Client: Which surface does this 65-residue minibinder cover? Its target is RNA 2',3'-cyclic phosphodiesterase from Eubacteriales.

Target sequence: MRVLQSRLFWAINLPVDLKRKLGNLQSCLKTAPVNIKWVEQHNLHLTVKFLGDVDDSRVSEITRAVNEAAGGLGSFKLELSGIGFFPGPRRPRVIWVGVQGEVHKLRLLHRRVEECMAGLGWDSNSQGFAPHLTLGRLRTPQGGEMLAGKADKLASQLGVIGSLTVSGIDLMKSRLTRNGPVYQVLVSVKI

Starting binder: RPFFDSEEITNFYEYFRRFYGPEAEDMDGEEIAELLRAMFRSLSEEFGIFDEEEIEELVALLLEQ

This is the structural model for those sequences.
């Protein structure tokens, strides 16, 4: 196969100070005896749409489409608060931070990205958006209830962990290395 | 034995209400079902934590809420 492909996704990146606050949160939670693959602090983000393997030749086309669909939406504010689990705190597989604030604008941004990407041949999921900020993935189920107890106490003490002004979205390239994923911003689109 | 216990169902119900509650008030049952399917398929793609049979159980149980 001579076609160069990259593993791409659309995301909202976080400012450095917010990534640091979330990293501190992760450090507090690491005291629980749970086998978790934590998202590295510098990799923390909000995923908007995963694209999978994409021919590198299509990056310009994708960028133009999303710039037309999302451009002029205007910036909006989100708040990060609460710590949750999927499927639930008793048998957790994923630990995440909740997203609040102008979530109606976040849904609109997601819908516009989904619709324009569907026009380019990606599967549309314009109705189903589950916004969350992934902190980590549990490798085994043991200790989940203790982790959930620590998380609940910590989230109650912190209240709003931080806030974010969303002024654009980034096309991210993911490369899996021996030390975990490495993310690179290929393109930024202003909303 | 069911795929999900009552605490897990409550967890997803609260999550759905937080993000989609007002919008869902104008939807019929089939529209809500499709929204829920799409939401859980998104989580499945990201985390690999549900298959289609489990998604259909979640949808059915949440519609009973």
């Amino acid at each position: 196969m001579r076609v160069l492909q990259s593993r791409l996704f659309w995301a909202i990146n976080l400012p450095v100070d917010l990534k640091r606050k979330l990293g501190n949160l992760q450090s507090c939670l690491k005291t629980a005896p749970v086998n978790i693959k934590w998202v590295e602090q510098h990799n923390l983000h909000l995923t908007v749409k995963f694209l999978g393997d994409v021919d590198d030749s299509r990056v310009s086309e994708i960028t133009r489409a999303v710039n037309e669909a999302a451009g002029g939406l205007g910036s909006f504010k989100l708040e990060l608060s609460g710590i949750g689990f999927f499927p639930g705190p008793r048998r957790p597989r994923v630990i995440w931070v909740g997203v609040q604030g102008e979530v109606h604008k976040l849904r609109l941004l997601h819908r516009r990205v989904e619709e324009c990407m569907a026009g380019l041949g990606w599967d549309s999921n314009s109705q189903g958006f589950a916004p969350h900020l992934t902190l980590g993935r549990l490798r085994t189920p043991q200790g989940g209830e203790m982790l959930a107890g620590k998380a609940d106490k910590l989230a109650s003490q912190l209240g709003v962990i931080g806030s974010l002004t969303v002024s654009g979205i980034d096309l991210m390239k993911s490369r899996l290395t021996r030390n975990g994923p490495v993310y690179q911003v290929l393109v930024s689109v202003k909303i | 034995r069911p795929f999900f216990d009552s605490e897990e169902i409550t967890n997803f119900y609260e999550y759905f209400r937080r993000f989609y509650g007002p919008e869902a008030e104008d939807m019929d049952g089939e529209e809500i079902a499709e929204l829920l399917r799409a939401m859980f398929r998104s989580l499945s793609e990201e985390f690999g934590i549900f298959d289609e049979e489990e998604i259909e159980e979640l949808v059915a149980l949440l519609l009973e809420q």

Consultant: It covers a set of strands bearing the target's Phe86, Val94, Trp96 and His132, plus neighboring loops and several arginines, mainly using its first two helices. The structures and outcomes here are all computed predictions, and none is a laboratory measurement. Each mutant is compared with the current lead, initially the starting binder.

Client: What happens with L35Q and A38N?

Consultant: The predicted effect is negative. In binder helix 2, Leu35 rests against the target's Gln127, and the Ala38 backbone hydrogen-bonds to target Asn125. The new amides instead bond to that loop's backbone, Gln35 at Ser124, Ser126 and Gln127, and Asn38 at Ser124. These bonds may not repay the cost of shedding water.

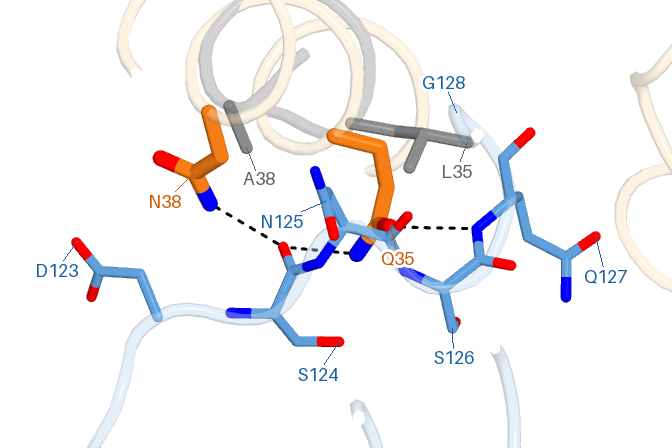
L35Q and A38N near target Ser124 to Gln127, with the old binder laid onto the new pose, old side chains gray, new ones orange and target residues blue. These views use one predicted model apiece and draw its polar contacts as dashes; some don't hold up in repeat predictions, and the text doesn't count them.

Client: And E46L with I49L?

Consultant: This pair has a negative predicted effect. The binder's Glu46 hydrogen-bonds to target His132 and, through its backbone, Arg137, while binder Ile49 lies against target Arg93. The mutant cannot be placed reliably. Leucine cannot supply glutamate's side-chain bond, which may matter, but the substitutions are not separated.

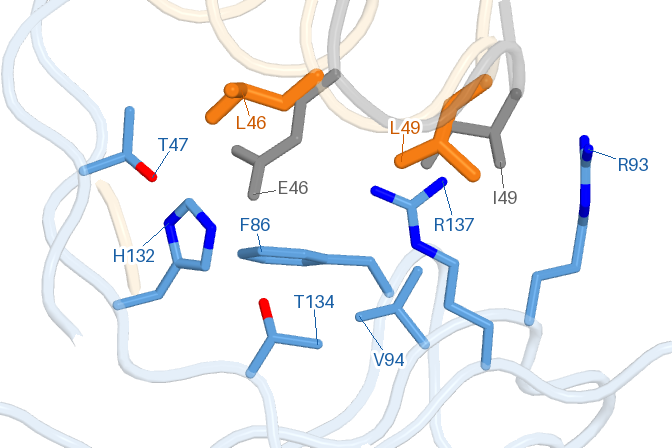
E46L and I49L beside target Arg93, His132 and Arg137.

Client: What about Y15F and F19Y?

Consultant: The predicted effect is neutral, so neither is kept. In binder helix 1, Phe15 retains tyrosine's contacts with target Phe86, Trp96 and Ala130 but loses its hydrogen bonds to the Ala130 and Pro131 backbone. Binder Tyr19 adds bonds to the target backbone at Val99 and Pro131. One hydroxyl gained may offset one lost.

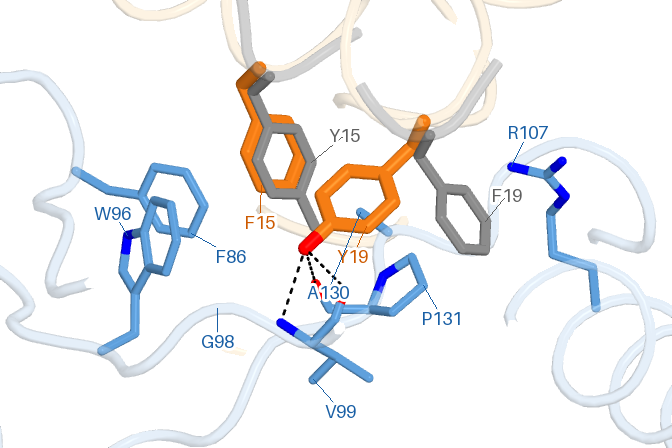
Y15F and F19Y among target Phe86, Trp96, Val99 and Pro131.

Client: How does Y20D fare?

Consultant: Its predicted effect is strongly negative. The binder's Tyr20 leans on target Arg107 and hydrogen-bonds to the backbone of target Phe129; with aspartate, no dependable arrangement emerges. An acid might seem suited to arginine, but this short one probably cannot replace the ring's packing surface.

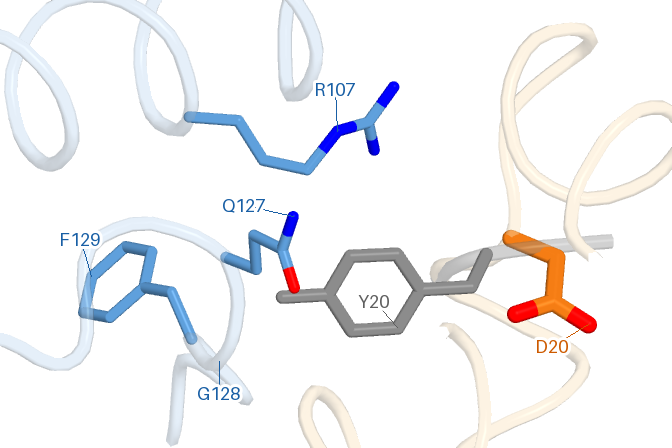
Y20D with target Arg107 and Phe129.

Client: What does E7I do?

Consultant: It is predicted to be neutral and is not retained. Glu7, in binder helix 1, touches target Pro89 and Arg90, whereas isoleucine touches only Pro89. The binder's Asp5 and Asn11 pick up packing against Arg90 and Pro89 respectively, perhaps compensating.

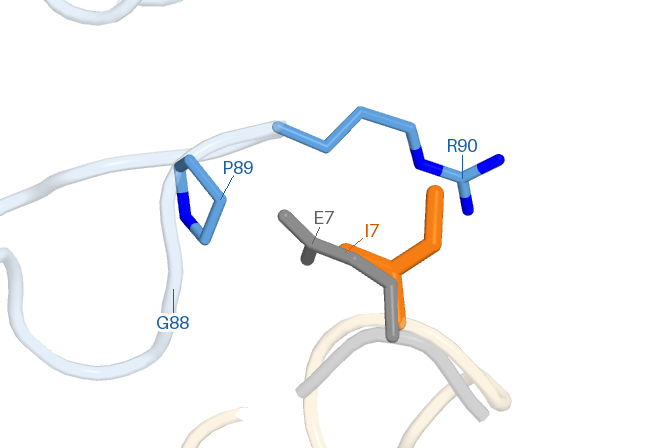
E7I beside target Pro89 and Arg90.

Client: And E7F together with F12V?

Consultant: Here the predicted effect is negative. The binder's placement becomes uncertain, leaving no new contacts to interpret. Since position 7 tolerates isoleucine, I suspect valine is too small to replace binder Phe12 against target Phe86 and Pro87, though either substitution could contribute.

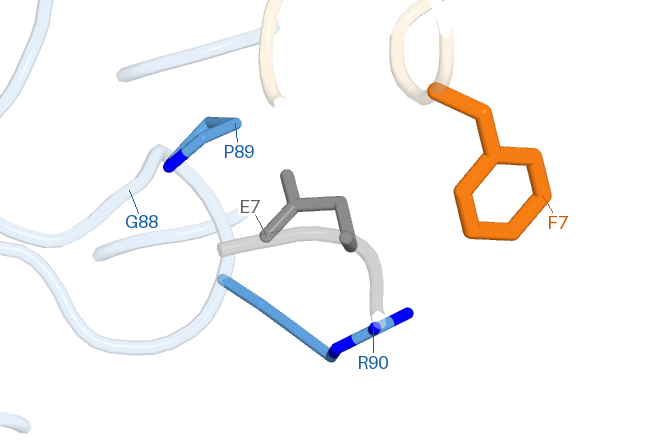
E7F near target Pro89 and Arg90, with the mutant laid onto the earlier design's pose.

Client: What comes of F47H?

Consultant: The predicted effect is strongly positive, and this mutant becomes the current lead. Phe47, in binder helix 2, packs against target Phe86, Val94, His132, Thr134 and Arg137. Histidine keeps the Val94 and Thr134 packing while hydrogen-bonding to His132 and Arg137, and binder Glu46 gains a bond to target Thr47. This partly polar patch appears to prefer a ring that can also form hydrogen bonds.

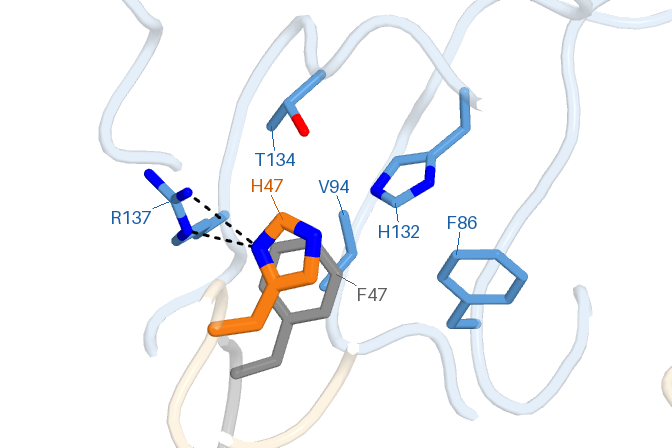
F47H among target Val94, His132, Thr134 and Arg137.

Client: With His47 in place, what about E8M and E45P?

Consultant: They have a strongly negative predicted effect. Binder Met8 still touches target Pro87 but lacks Glu8's salt bridge to target Arg91, and the binder's Phe3, Phe4 and Tyr15 also lose contacts. Binder Pro45 meets target Phe50 as glutamate does, yet may strain helix 2. Lost charge pairing and helix strain are both plausible causes.

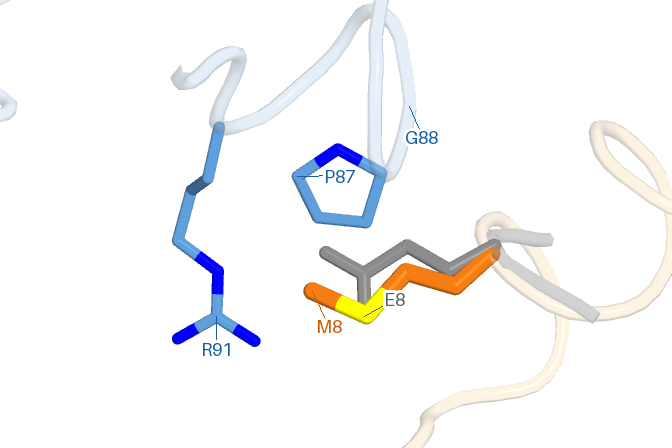
E8M beside target Pro87 and Arg91.

Client: How about F4M with A38Y?

Consultant: The prediction is a large negative effect. Binder Met4 preserves Phe4's contact with target Pro87. Where binder Ala38 fits against target Ser126 and Gly128, tyrosine reaches out to bond with target Glu114. The binder shifts, losing its Glu8 salt bridge and Asn11's bond to the target Phe85 backbone, possibly to make room for the larger ring.

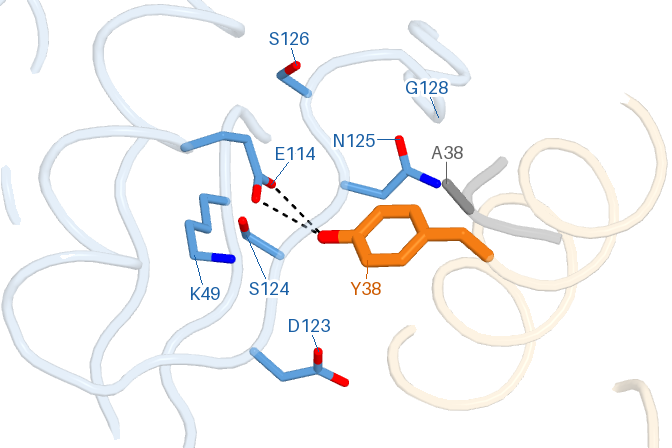
A38Y with target Glu114, Ser124, Asn125 and Gly128.

Client: What do Y15R and E46K give?

Consultant: A strongly negative predicted effect, with no trustworthy pose. The binder gives up the Tyr15 ring against target Phe86 and Trp96, and the Glu46 carboxylate bonded to target Thr47, His132 and Thr134. Either loss could matter, and adding positive charge probably suits this arginine-rich surface poorly.

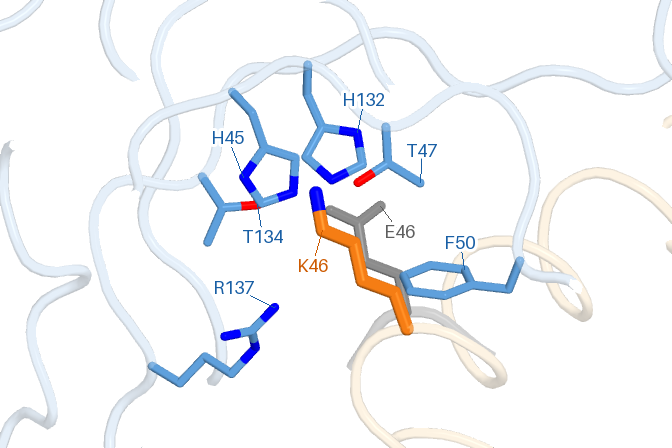
E46K near target Thr47, His132 and Arg137, with the mutant laid onto the earlier design's pose.

Client: And N11F with H47M?

Consultant: That mutant's predicted effect is also strongly negative. Binder Asn11 normally hydrogen-bonds to the target backbone at Phe85 and Pro87, and binder His47 to target His132 and Arg137. The mutant's position is unresolved, plausibly because hydrophobic replacements remove polar anchors from both helices.

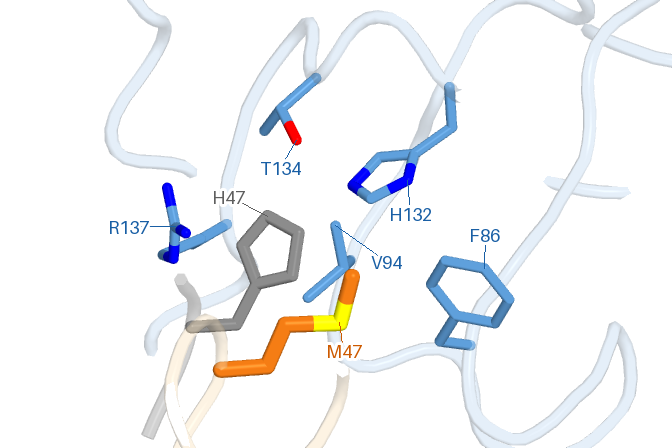
H47M beside target Val94, His132 and Arg137.

Client: What about F12M and F19Y?

Consultant: The predicted effect is positive, and both join His47 in the current lead. Binder Met12 covers target Phe86 and Pro87 as phenylalanine does. Binder Tyr19 keeps the packing against target Val103 and Pro131 and adds a bond to the target Val99 backbone, this time with binder Tyr15 intact. That extra bond or methionine's flexibility may help; neither is tested alone.

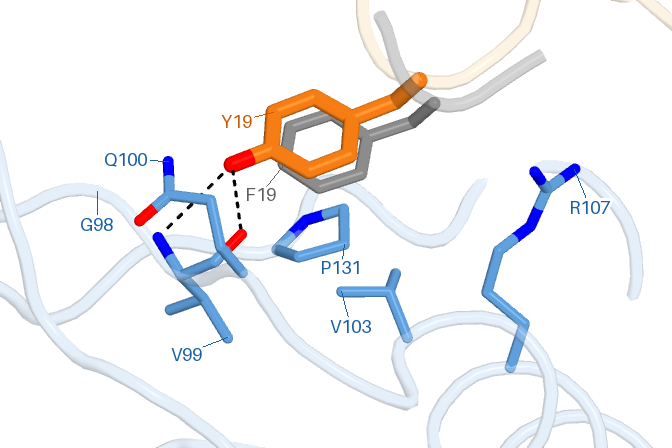
F19Y with target Val99, Val103 and Pro131.

Client: How do M12I and I49W turn out?

Consultant: Their effect is predicted to be strongly negative. Binder Ile12 keeps methionine's partners. In the loop after helix 2, Ile49 rests on target Arg93 and Val94, while tryptophan extends to target Phe86 and His132, and binder Glu46 loses its His132 bond. The bulky ring may crowd that polar network, although isoleucine at 12 could share responsibility.

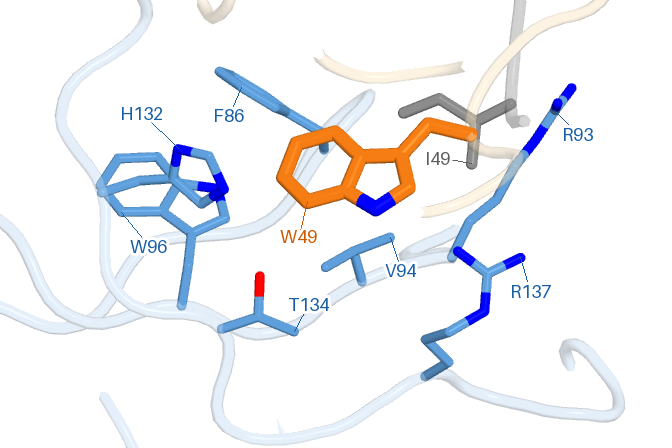
I49W among target Phe86, Arg93, Val94 and His132.

Client: What follows from E7D?

Consultant: The predicted effect is neutral, so the binder keeps Glu7. Aspartate exchanges packing against target Pro89 and Arg90 for a salt bridge with Arg90, apparently an even trade.

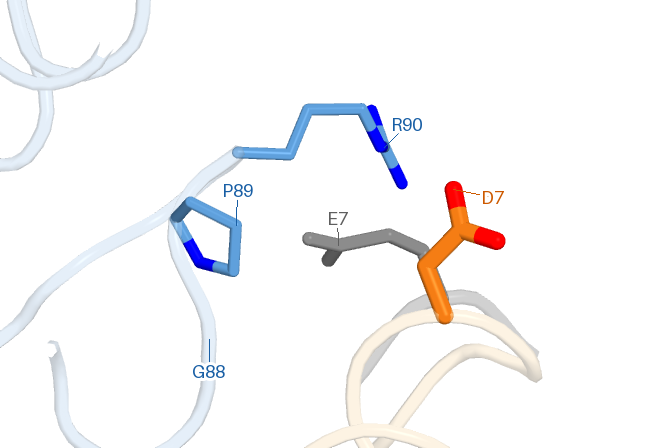
E7D beside target Pro89 and Arg90.

Client: And D5E with Y20L?

Consultant: This also comes out neutral in the prediction, leaving the current lead unchanged. Binder Asp5 only grazes target Arg90 and Arg91, while the longer glutamate forms salt bridges with both. Binder Leu20 scarcely reaches target Arg107 and lacks tyrosine's bonds to the target backbone at Gln127 and Phe129; binder Glu23 also loses its Arg107 salt bridge. Gains and losses may cancel.

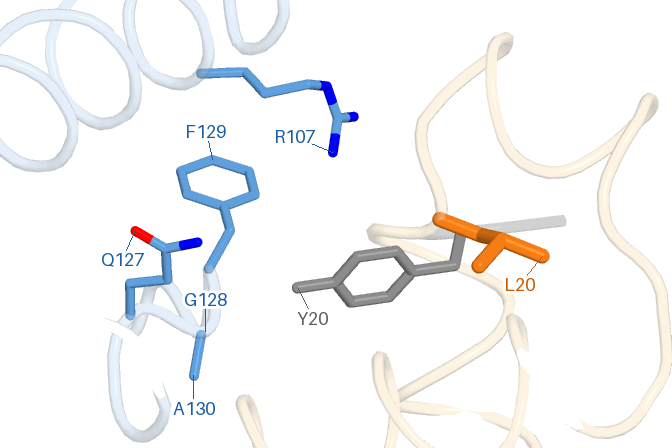
Y20L with target Arg107, Gln127 and Phe129.

Client: What happens with E7V and E8F?

Consultant: The predicted effect is strongly negative. Binder Val7 touches target Pro89 but not Arg90. Binder Phe8 lies against target Pro87 and Gly88 without the Arg91 salt bridge, and binder Glu54 loses its pairing with target Arg93. Because single substitutions at 7 are neutral, losing Glu8 is the likelier cause.

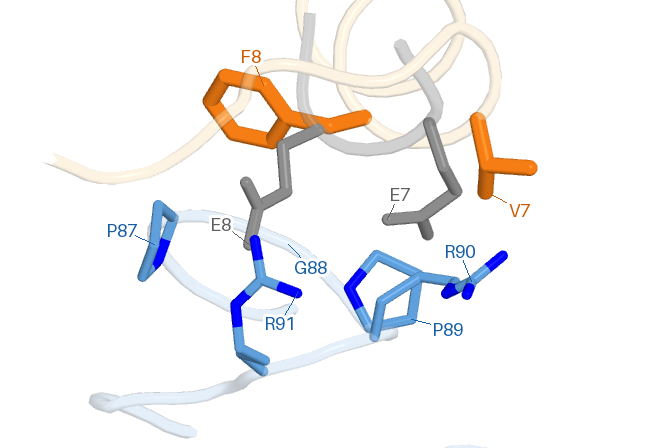
E7V and E8F along target Pro87 to Arg91.

Client: How about L35A and F50P?

Consultant: Together they have a large negative predicted effect. Shortening binder Leu35 leaves only a glancing contact with target Gln127. The binder's Phe50 rests on target Pro87, whereas proline finds no stable partner, and neighboring Ile49 loses its backbone bond to target Arg93. Reduced packing and a reshaped loop could both contribute.

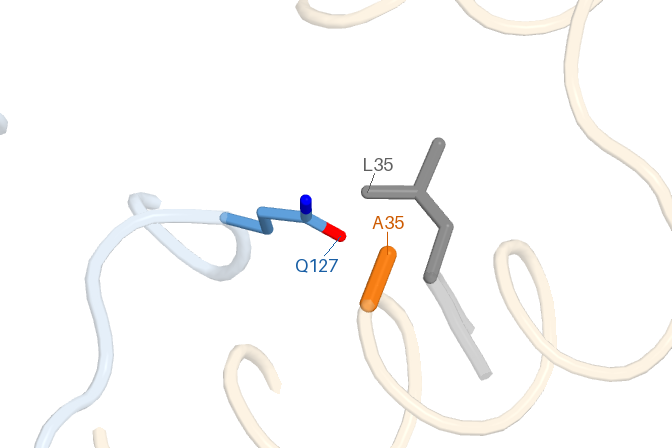
L35A beside target Gln127.

Client: And Y20F with S42N?

Consultant: The predicted effect is positive, and both enter the current lead. Binder Phe20 gives up tyrosine's hydrogen bonds but packs against target Gly128 and Ala130 as well as Arg107. In binder helix 2, Ser42 bonds to the target Gly128 backbone; asparagine instead bonds to the Ala130 backbone and lies against Gly128 and Phe129. The pair may fit this loop more closely, though neither earns the credit alone.

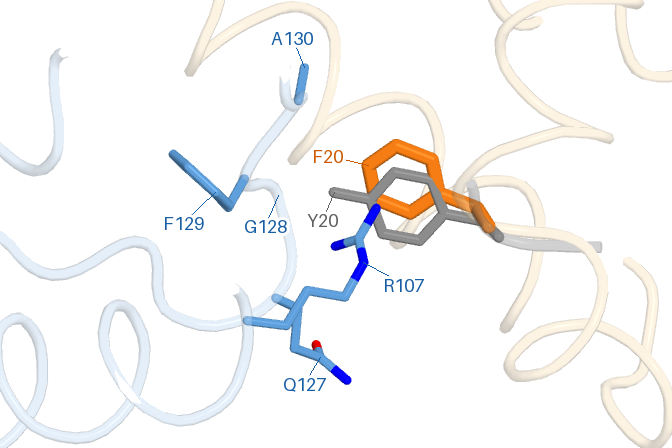
Y20F with target Arg107, Gly128 and Ala130.

Client: Which design is best overall?

Consultant: The one carrying F12M, F19Y, Y20F, S42N and F47H. Relative to the start, the predicted effect is strongly positive, and the interface is modelled with confidence.

Final binder: RPFFDSEEITNMYEYFRRYFGPEAEDMDGEEIAELLRAMFRNLSEEHGIFDEEEIEELVALLLEQ

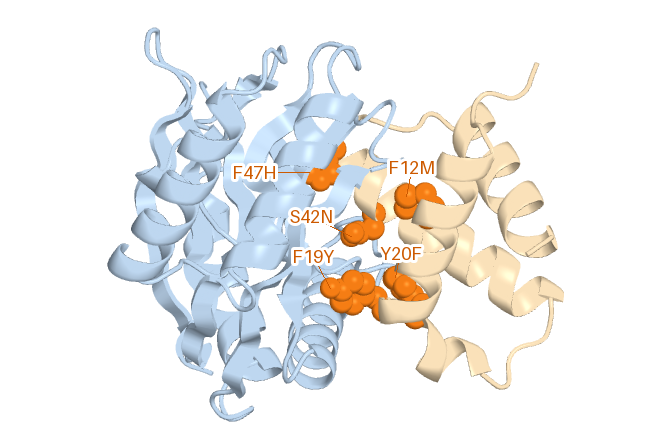
The final complex, with the target pale blue, the binder pale orange and side chains that differ from the start as orange spheres.

Client: So what does this target want from a binder?

Consultant: The predictions favor hydrophobic packing around the target's Phe86 and Pro87, flanked by polar anchors. The clearest preference is histidine at binder position 47, bonding to target His132 and Arg137, with binder Glu46 alongside.

The other preferences rest mostly on paired substitutions, so they are less certain. On binder helix 1, they are an acid at 8 facing target Arg91, a backbone-bonding amide at 11, methionine at 12, tyrosines at 15 and 19, and an aromatic ring at 20 against target Arg107. Further along the binder, they are asparagine at 42 and hydrophobic Leu35, Ile49 and Phe50. Position 7 tolerates some variety.

The predictions disfavor aspartate at binder position 20, and combinations that remove the acids at 8 or 46, make 11 and 47 hydrophobic, put large rings at 38 or 49, or introduce proline at 45 or 50. New contacts tend to be a poor bargain when they displace existing anchors.